The target, a bacterial DUF3277 family protein: MGQVKTYNAKEVTIACGSHLVTGLADDSFVSMESGGDGITYKYGCDGEIARAVSPNNTLLIKVTLLQTSDSNSFFQKQHNIDMSPGGDGTFPIMVKDMRGGLLAQADQAWVTKPATRVRGKESNNNEWEIQTGEATMEE

The starting design, a 79-residue minibinder: SAEEEAWMRARDIRHAIIANPHLSLAEMADMLRDLVRLLIQVPREKADEIVEKLEEVIAERPRFREEFERFKEELRRAR

In silico complex, binder last:
Amino acid sequence: MGQVKTYNAKEVTIACGSHLVTGLADDSFVSMESGGDGITYKYGCDGEIARAVSPNNTLLIKVTLLQTSDSNSFFQKQHNIDMSPGGDGTFPIMVKDMRGGLLAQADQAWVTKPATRVRGKESNNNEWEIQTGEATMEE
Amino acid sequence: SAEEEAWMRARDIRHAIIANPHLSLAEMADMLRDLVRLLIQVPREKADEIVEKLEEVIAERPRFREEFERFKEELRRAR
Repeated sequence: MGQVKTYNAKEVTIACGSHLVTGLADDSFVSMESGGDGITYKYGCDGEIARAVSPNNTLLIKVTLLQTSDSNSFFQKQHNIDMSPGGDGTFPIMVKDMRGGLLAQADQAWVTKPATRVRGKESNNNEWEIQTGEATMEE
Repeated sequence: SAEEEAWMRARDIRHAIIANPHLSLAEMADMLRDLVRLLIQVPREKADEIVEKLEEVIAERPRFREEFERFKEELRRAR
């Protein structure tokens, strides 16, 4: 079973290439799940469920953004590029703690699916799921 | 839609193959088997793009050549 680490959104910064992620929802968490266990993909077609086995040393990163965050546009744009034939919407990702210490880094990461809307008591938020290739994770 | 979800998952497998150069033969075979099942559900143009991209990747990783040729034949037969 892979290891899951969660961080209060205020305790980390996330850079996706040249884009710094902003507008993380108040009281939200950033989660990073390491590989070693399969990632279960949901799909809408009936029939066979195909499971992709995540190689070791990959991360599945989830972030929750306010609807007003410019980072929603960034993630959606990268996903749209990937959905185009021949498109490559991958980007490097770096997650650091509030003191600048590196928590995780991968040369290639991508948005797996459109944002999931998450209803809060007073706002709607967007949850984004980001899969990496080979990653380095510090402690 | 089912087609869009199959395309998203096929794209994810393409990225995972590219981004993980140290896959075992068993991991590659499993990923390629899943990819056949996904690519028969998407338009031919999208499937061909993924196959062409993977051809370029496998050229740099010849240890997977046999599995990749088997994948291409399985995809051809499934169409």

The target site spans a helix bearing His79, Asp82 and Met83, a strand bearing Trp110, and loops including Pro55, Thr112 and Glu134. The binder meets it mainly through its first helix and the following loop. All structures and binding outcomes here are computed predictions, not measurements. Every change is made to the binder, and each variant is built on and compared with the best design so far.

## Variant 1

Q: After changing histidine 15 to valine, does the binder bind more or less avidly?

A: Far less avidly, the prediction suggests. In the first helix, His15 hydrogen-bonds to target Asp82 and rests against target Thr90 and Trp110. Valine cannot form that bond, a plausible cause, although the variant has no reliable pose to inspect.

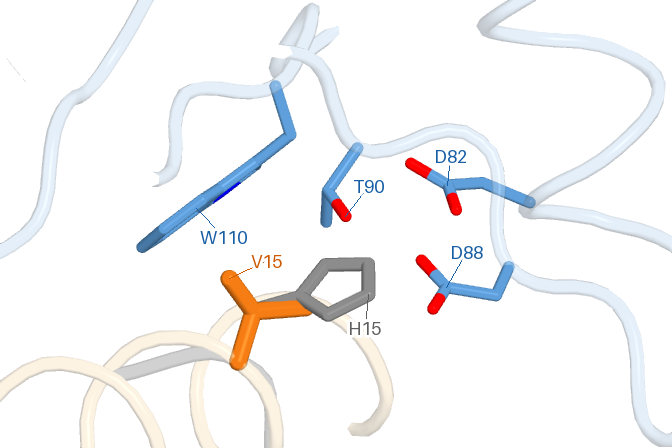
Histidine 15 to valine, overlaid on the earlier pose, with the old side chain gray, the new one orange and target Asp82, Thr90 and Trp110 blue. Each close-up shows one of several predicted models, with close polar atoms joined by dashes; the text counts only contacts that most of the models share.

## Variant 2

Q: Would discarding arginine 11 to asparagine with alanine 19 to threonine mean missing a better binder?

A: No, predicted binding declines. Arg11 forms a salt bridge with target Asp82 and hydrogen-bonds to the target's His79 and its backbone at Val111 and Thr112. The shorter, neutral asparagine only touches target Met83. Thr19 keeps alanine's packing but loses a backbone bond to target Glu134. Either change could be responsible.

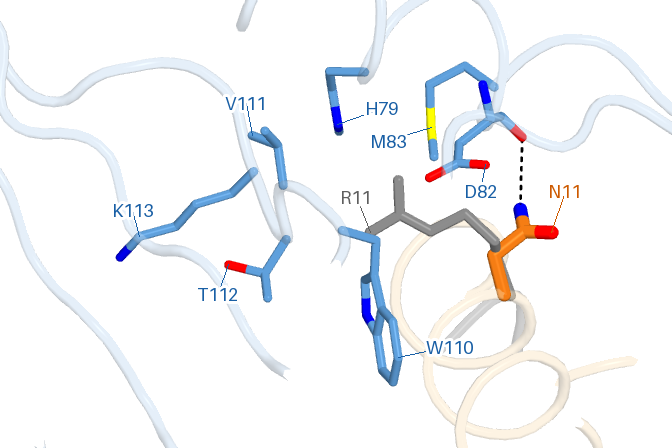
Arginine 11 to asparagine, near target His79, Asp82 and Met83.

## Variant 3

Q: Would you expect glutamate 5 to tyrosine with histidine 22 to serine to destabilise the complex?

A: Yes, severe destabilisation is predicted. Glu5 has no stable target contact, whereas the binder loop's His22 hydrogen-bonds to target Glu134. Serine may be too short to reach, but no trustworthy pose emerges and the two effects cannot be separated.

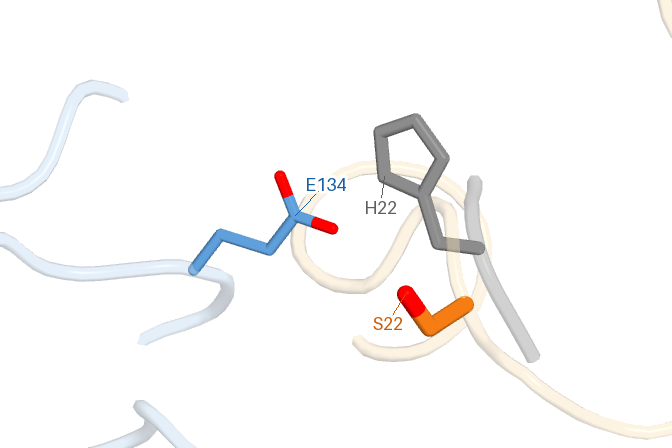
Histidine 22 to serine, overlaid on the earlier pose beside target Glu134.

## Variant 4

Q: Does asparagine 20 to threonine with glutamate 49 to alanine improve binding?

A: No, it is a predicted regression. Binder position 20 loses its hydrogen bond to the target backbone at Glu134, and position 49, in the third helix, loses one at target Gly86. Both new residues still touch the target, but packing apparently does not compensate.

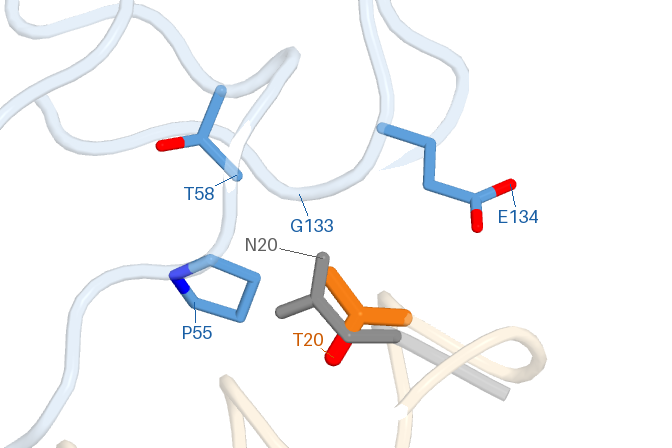
Asparagine 20 to threonine, near target Pro55, Gly133 and Glu134.

## Variant 5

Q: Plainly, does asparagine 20 to leucine with leucine 23 to methionine help or harm binding?

A: It harms predicted binding. Leu20 touches more target residues, but its nonpolar side chain cannot bond to the backbone of target Glu134. Met23 loses leucine's contact with target Pro55. Both losses may loosen the binder's loop.

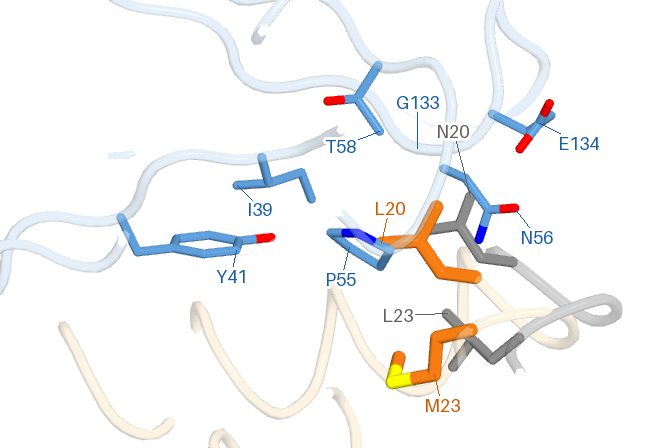
Asparagine 20 to leucine and leucine 23 to methionine, near target Pro55, Thr58 and Glu134.

## Variant 6

Q: Is arginine 14 to tyrosine harmful or helpful?

A: Very harmful, by prediction. Arg14 reaches from the first helix to hydrogen-bond with the target backbone at Gly87. A rigid, neutral ring may be unable to do likewise, though there is no dependable pose to confirm this.

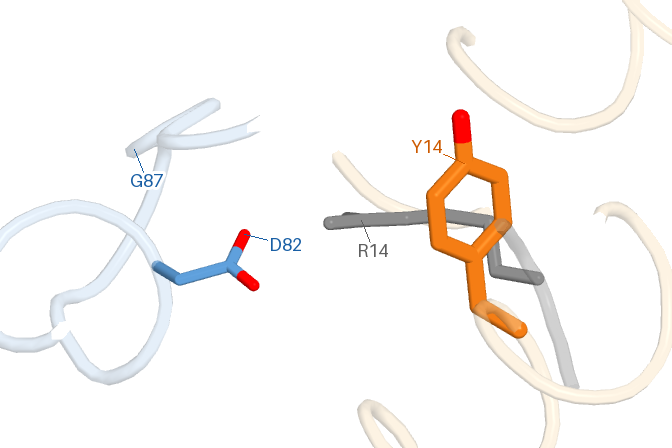
Arginine 14 to tyrosine, beside target Asp82 and Gly87.

## Variant 7

Q: After arginine 9 to alanine and aspartate 34 to glutamate, is binding more or less avid?

A: Apparently neither; predicted binding is about the same, and the changes are not kept. Position 9 has no lasting target contact before or after, and Asp34, in the second helix, only grazes target Ala52. There is probably little to lose here.

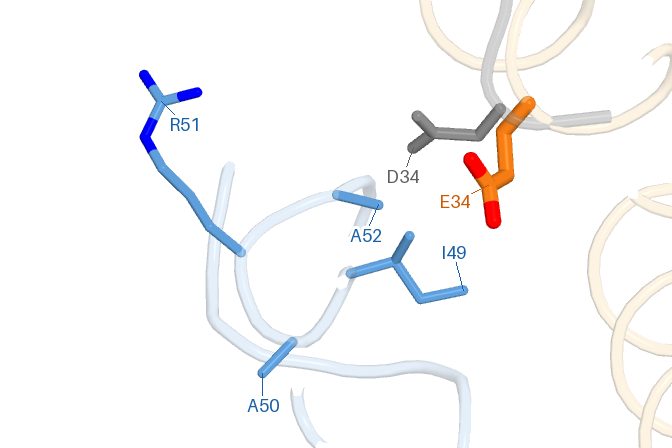
Aspartate 34 to glutamate, near target Arg51 and Ala52.

## Variant 8

Q: Would leaving out arginine 11 to tyrosine with arginine 37 to asparagine mean overlooking a better binder?

A: No, computed binding falls sharply, leaving no reliable pose. Arg37 merely brushes target Glu48, so losing Arg11's charge and bonds around target Asp82 is the likelier cause, though it is not tested alone.

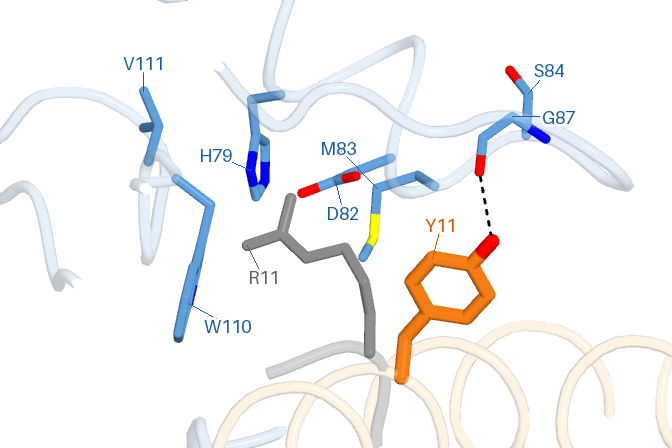
Arginine 11 to tyrosine, near target His79, Asp82 and Val111.

## Variant 9

Q: Should alanine 16 to methionine destabilise the complex?

A: No, the complex is predicted to be stabilised, and the change is carried forward. Ala16 scarcely reaches target Trp110, while methionine extends from the first helix to target Pro55, Trp110 and Gln131. Its flexible, nonpolar chain probably fills space that alanine leaves empty.

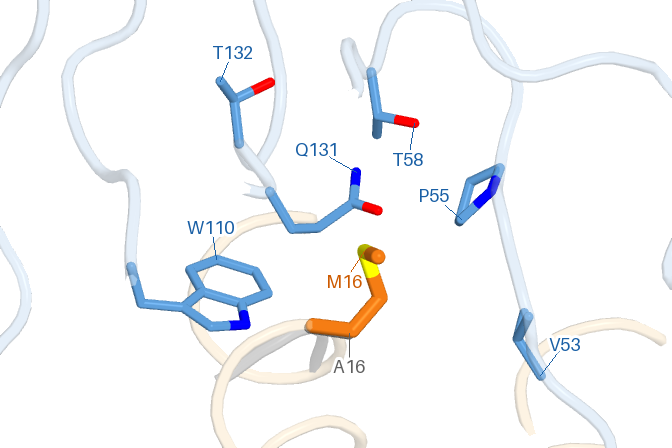
Alanine 16 to methionine, among target Pro55, Trp110 and Gln131.

## Variant 10

Q: Is aspartate 12 to asparagine with arginine 37 to glutamine an improvement?

A: Yes, a predicted improvement, and both changes are kept. Asp12 hydrogen-bonds to target Trp110; Asn12 instead sits against target Thr112 and bonds to its backbone. The amide can donate hydrogen bonds, which may suit this spot. Position 37 makes no steady contact either way, but its contribution cannot be excluded.

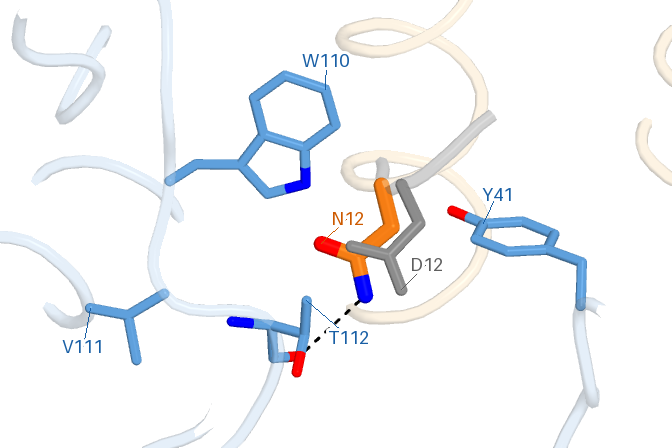
Aspartate 12 to asparagine, beside target Trp110, Val111 and Thr112.

## Variant 11

Q: Put simply, does asparagine 12 to valine with isoleucine 13 to tyrosine help or harm?

A: It greatly harms modelled binding, and no credible pose remains. Valine cannot reproduce Asn12's bond to target Thr112. Ile13 has no regular target partner, though a larger ring there might disturb the binder itself.

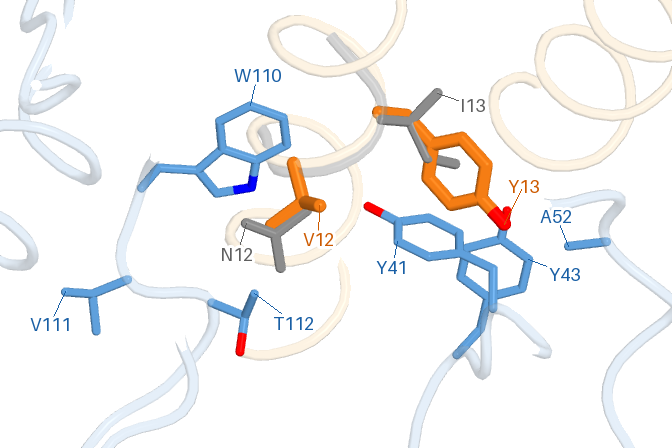
Asparagine 12 to valine and isoleucine 13 to tyrosine, overlaid on the earlier pose near target Tyr41, Trp110 and Thr112.

## Variant 12

Q: Is methionine 8 to valine with histidine 15 to methionine harmful or helpful?

A: Very harmful, according to the prediction. Val8 retains contact with target Met83 but loses target His79 and Lys113. Met15 still lies against target Thr90 and Trp110 but has no bond to target Asp82. Shorter reach and lost polarity may both contribute.

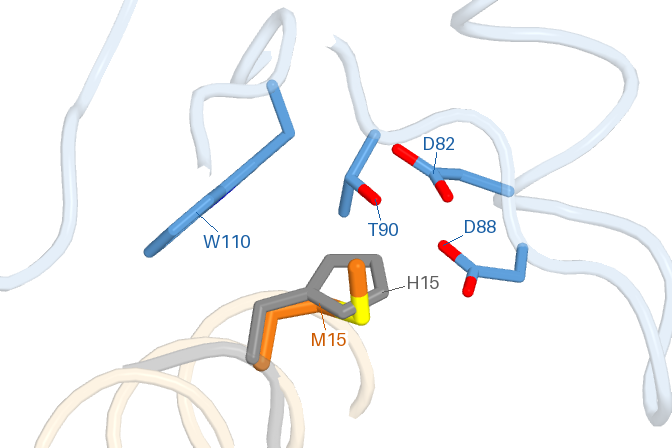
Histidine 15 to methionine, near target Asp82, Thr90 and Trp110.

## Variant 13

Q: After glutamate 4 to tryptophan and methionine 16 to tryptophan, does the binder hold on more or less avidly?

A: Much less avidly, the computation suggests. Glu4 only skims target Met83, while Met16 nestles among target Pro55, Thr58, Trp110 and Gln131. Tryptophan may overfill that space, but the variant's pose is too uncertain to tell.

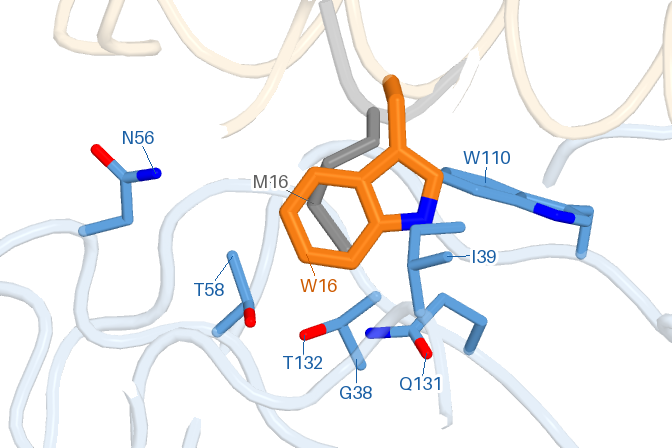
Methionine 16 to tryptophan, near target Thr58, Trp110 and Gln131.

## Variant 14

Q: Would dropping arginine 9 to glutamate with histidine 15 to asparagine mean missing a better binder?

A: Yes, it is predicted to bind better, and both changes stay. The compact Asn15 preserves the hydrogen bond to target Asp82 and the contact with target Trp110, while Glu9 lightly brushes target Ala50 and Arg51. The binder shifts, and its Arg11 trades bonds to the target backbone at Asp82 and Gly87 for contacts it has in the starting design: the Asp82 salt bridge and the Val111 backbone bond. This reseating may explain the gain, which cannot be assigned to either change alone.

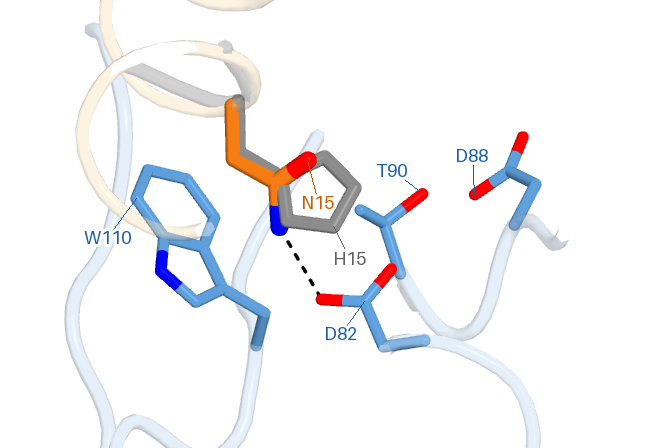
Histidine 15 to asparagine, near target Asp82, Thr90 and Trp110.

## Variant 15

Q: Would you expect methionine 8 to glutamine with aspartate 30 to tyrosine to destabilise the complex?

A: Yes, predicted stability drops steeply. Gln8 loses methionine's contact with target Thr112, and binder Arg14 loses a bond to the backbone of target Asp82. In the second helix, Tyr30 gains contacts with target Ile39, Tyr41 and Arg51. These differences do not readily explain so large a drop.

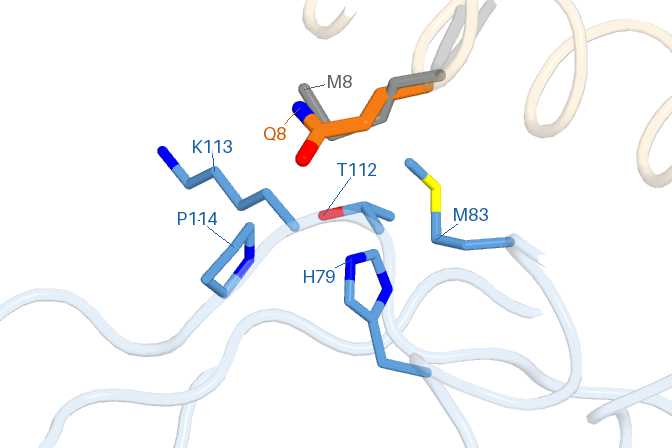
Methionine 8 to glutamine, among target His79, Met83, Thr112 and Lys113.

## Variant 16

Q: Does glutamate 5 to serine with alanine 19 to glutamate represent an improvement?

A: No, a large predicted regression. Ser5 gives up the contact Glu5 now makes with target Ile49. Glu19 keeps alanine's contacts, including target Gln108 and Trp110, but the binder moves and its Arg11 loses the salt bridge. Accommodating a larger, charged residue at 19 could cause that movement, as could the lost contact at 5.

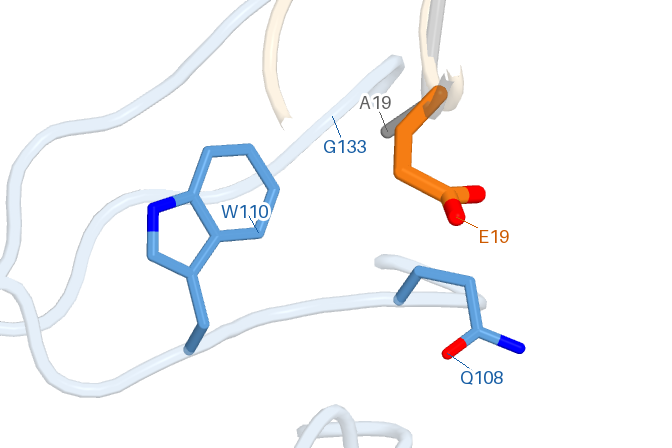
Alanine 19 to glutamate, beside target Gln108, Trp110 and Gly133.

## Variant 17

Q: In plain terms, does methionine 8 to glutamine alone help or harm?

A: It harms predicted binding. Gln8 loses contact with target His79, and binder Trp7 and Lys46 leave target Pro85. This patch seems to prefer methionine's nonpolar chain. The decline is milder than in variant 15, suggesting that Tyr30 adds to the damage there despite its new contacts.

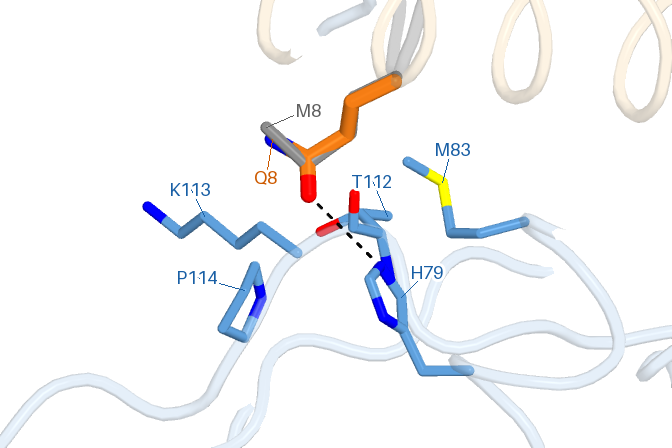
Methionine 8 to glutamine, near target His79, Met83 and Lys113.

## Variant 18

Q: Is asparagine 12 to phenylalanine harmful or helpful?

A: Severely harmful in the prediction, with no dependable pose. Asn12 now hydrogen-bonds to both Trp110 and the Thr112 backbone of the target. Phenylalanine's ring can replace neither bond and may also be too bulky.

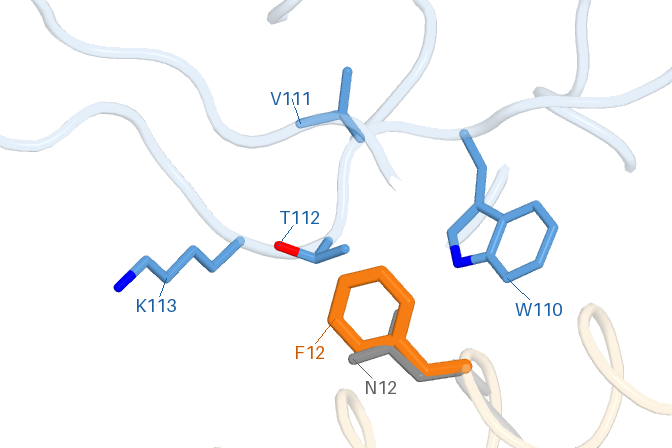
Asparagine 12 to phenylalanine, overlaid on the earlier pose near target Trp110 and Thr112.

## Variant 19

Q: After arginine 14 to leucine and aspartate 30 to asparagine, is binding more or less avid?

A: Less avid, by prediction. Arg14 now holds target Asp82 through a salt bridge and a backbone hydrogen bond, whereas leucine finds no steady partner. Asn30 only grazes target Tyr41, and the pose shifts. Losing the charge pair is the likelier explanation.

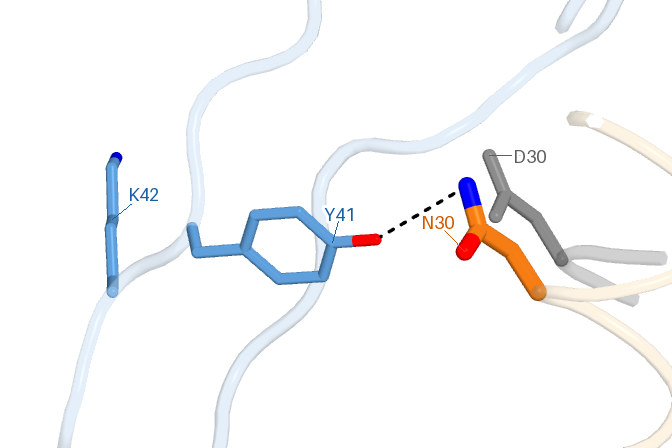
Aspartate 30 to asparagine, beside target Tyr41 and Lys42.

## The resulting design

The best design overall is variant 14: SAEEEAWMEARNIRNMIIANPHLSLAEMADMLRDLVQLLIQVPREKADEIVEKLEEVIAERPRFREEFERFKEELRRAR

It carries arginine 9 to glutamate, aspartate 12 to asparagine, histidine 15 to asparagine, alanine 16 to methionine and arginine 37 to glutamine. Its interface is modelled with confidence, and it is predicted to bind far better than the start.

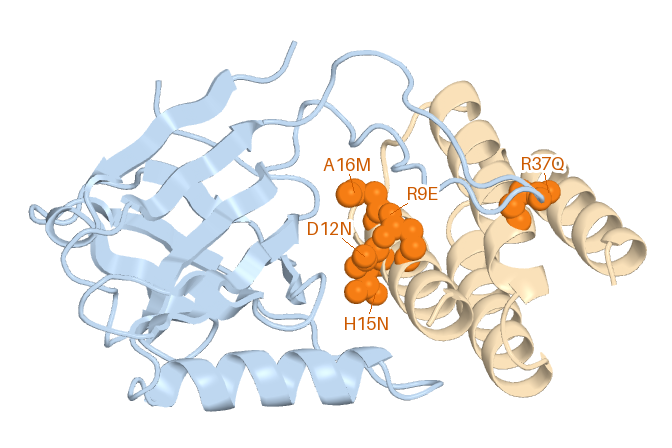
The final complex, with the target pale blue, the binder pale orange and side chains that differ from the start as orange spheres.

The predictions favor a first helix that surrounds target Asp82 with arginines at 11 and 14 and a compact hydrogen-bonding residue at 15. They favor asparagine at 12 beside target Trp110 and Thr112, and flexible, nonpolar methionines at 8 and 16. On evidence from paired changes, position 19 is best kept small, and the binder's Asn20 and His22 are best left bonded to target Glu134.

They disfavor nonpolar replacements at 12, 15 and 20, loss of either arginine, glutamine at 8 and probably a bulky ring at 16 or 30. On this target, added packing is expected to help when it fills a gap and leaves the polar contacts intact.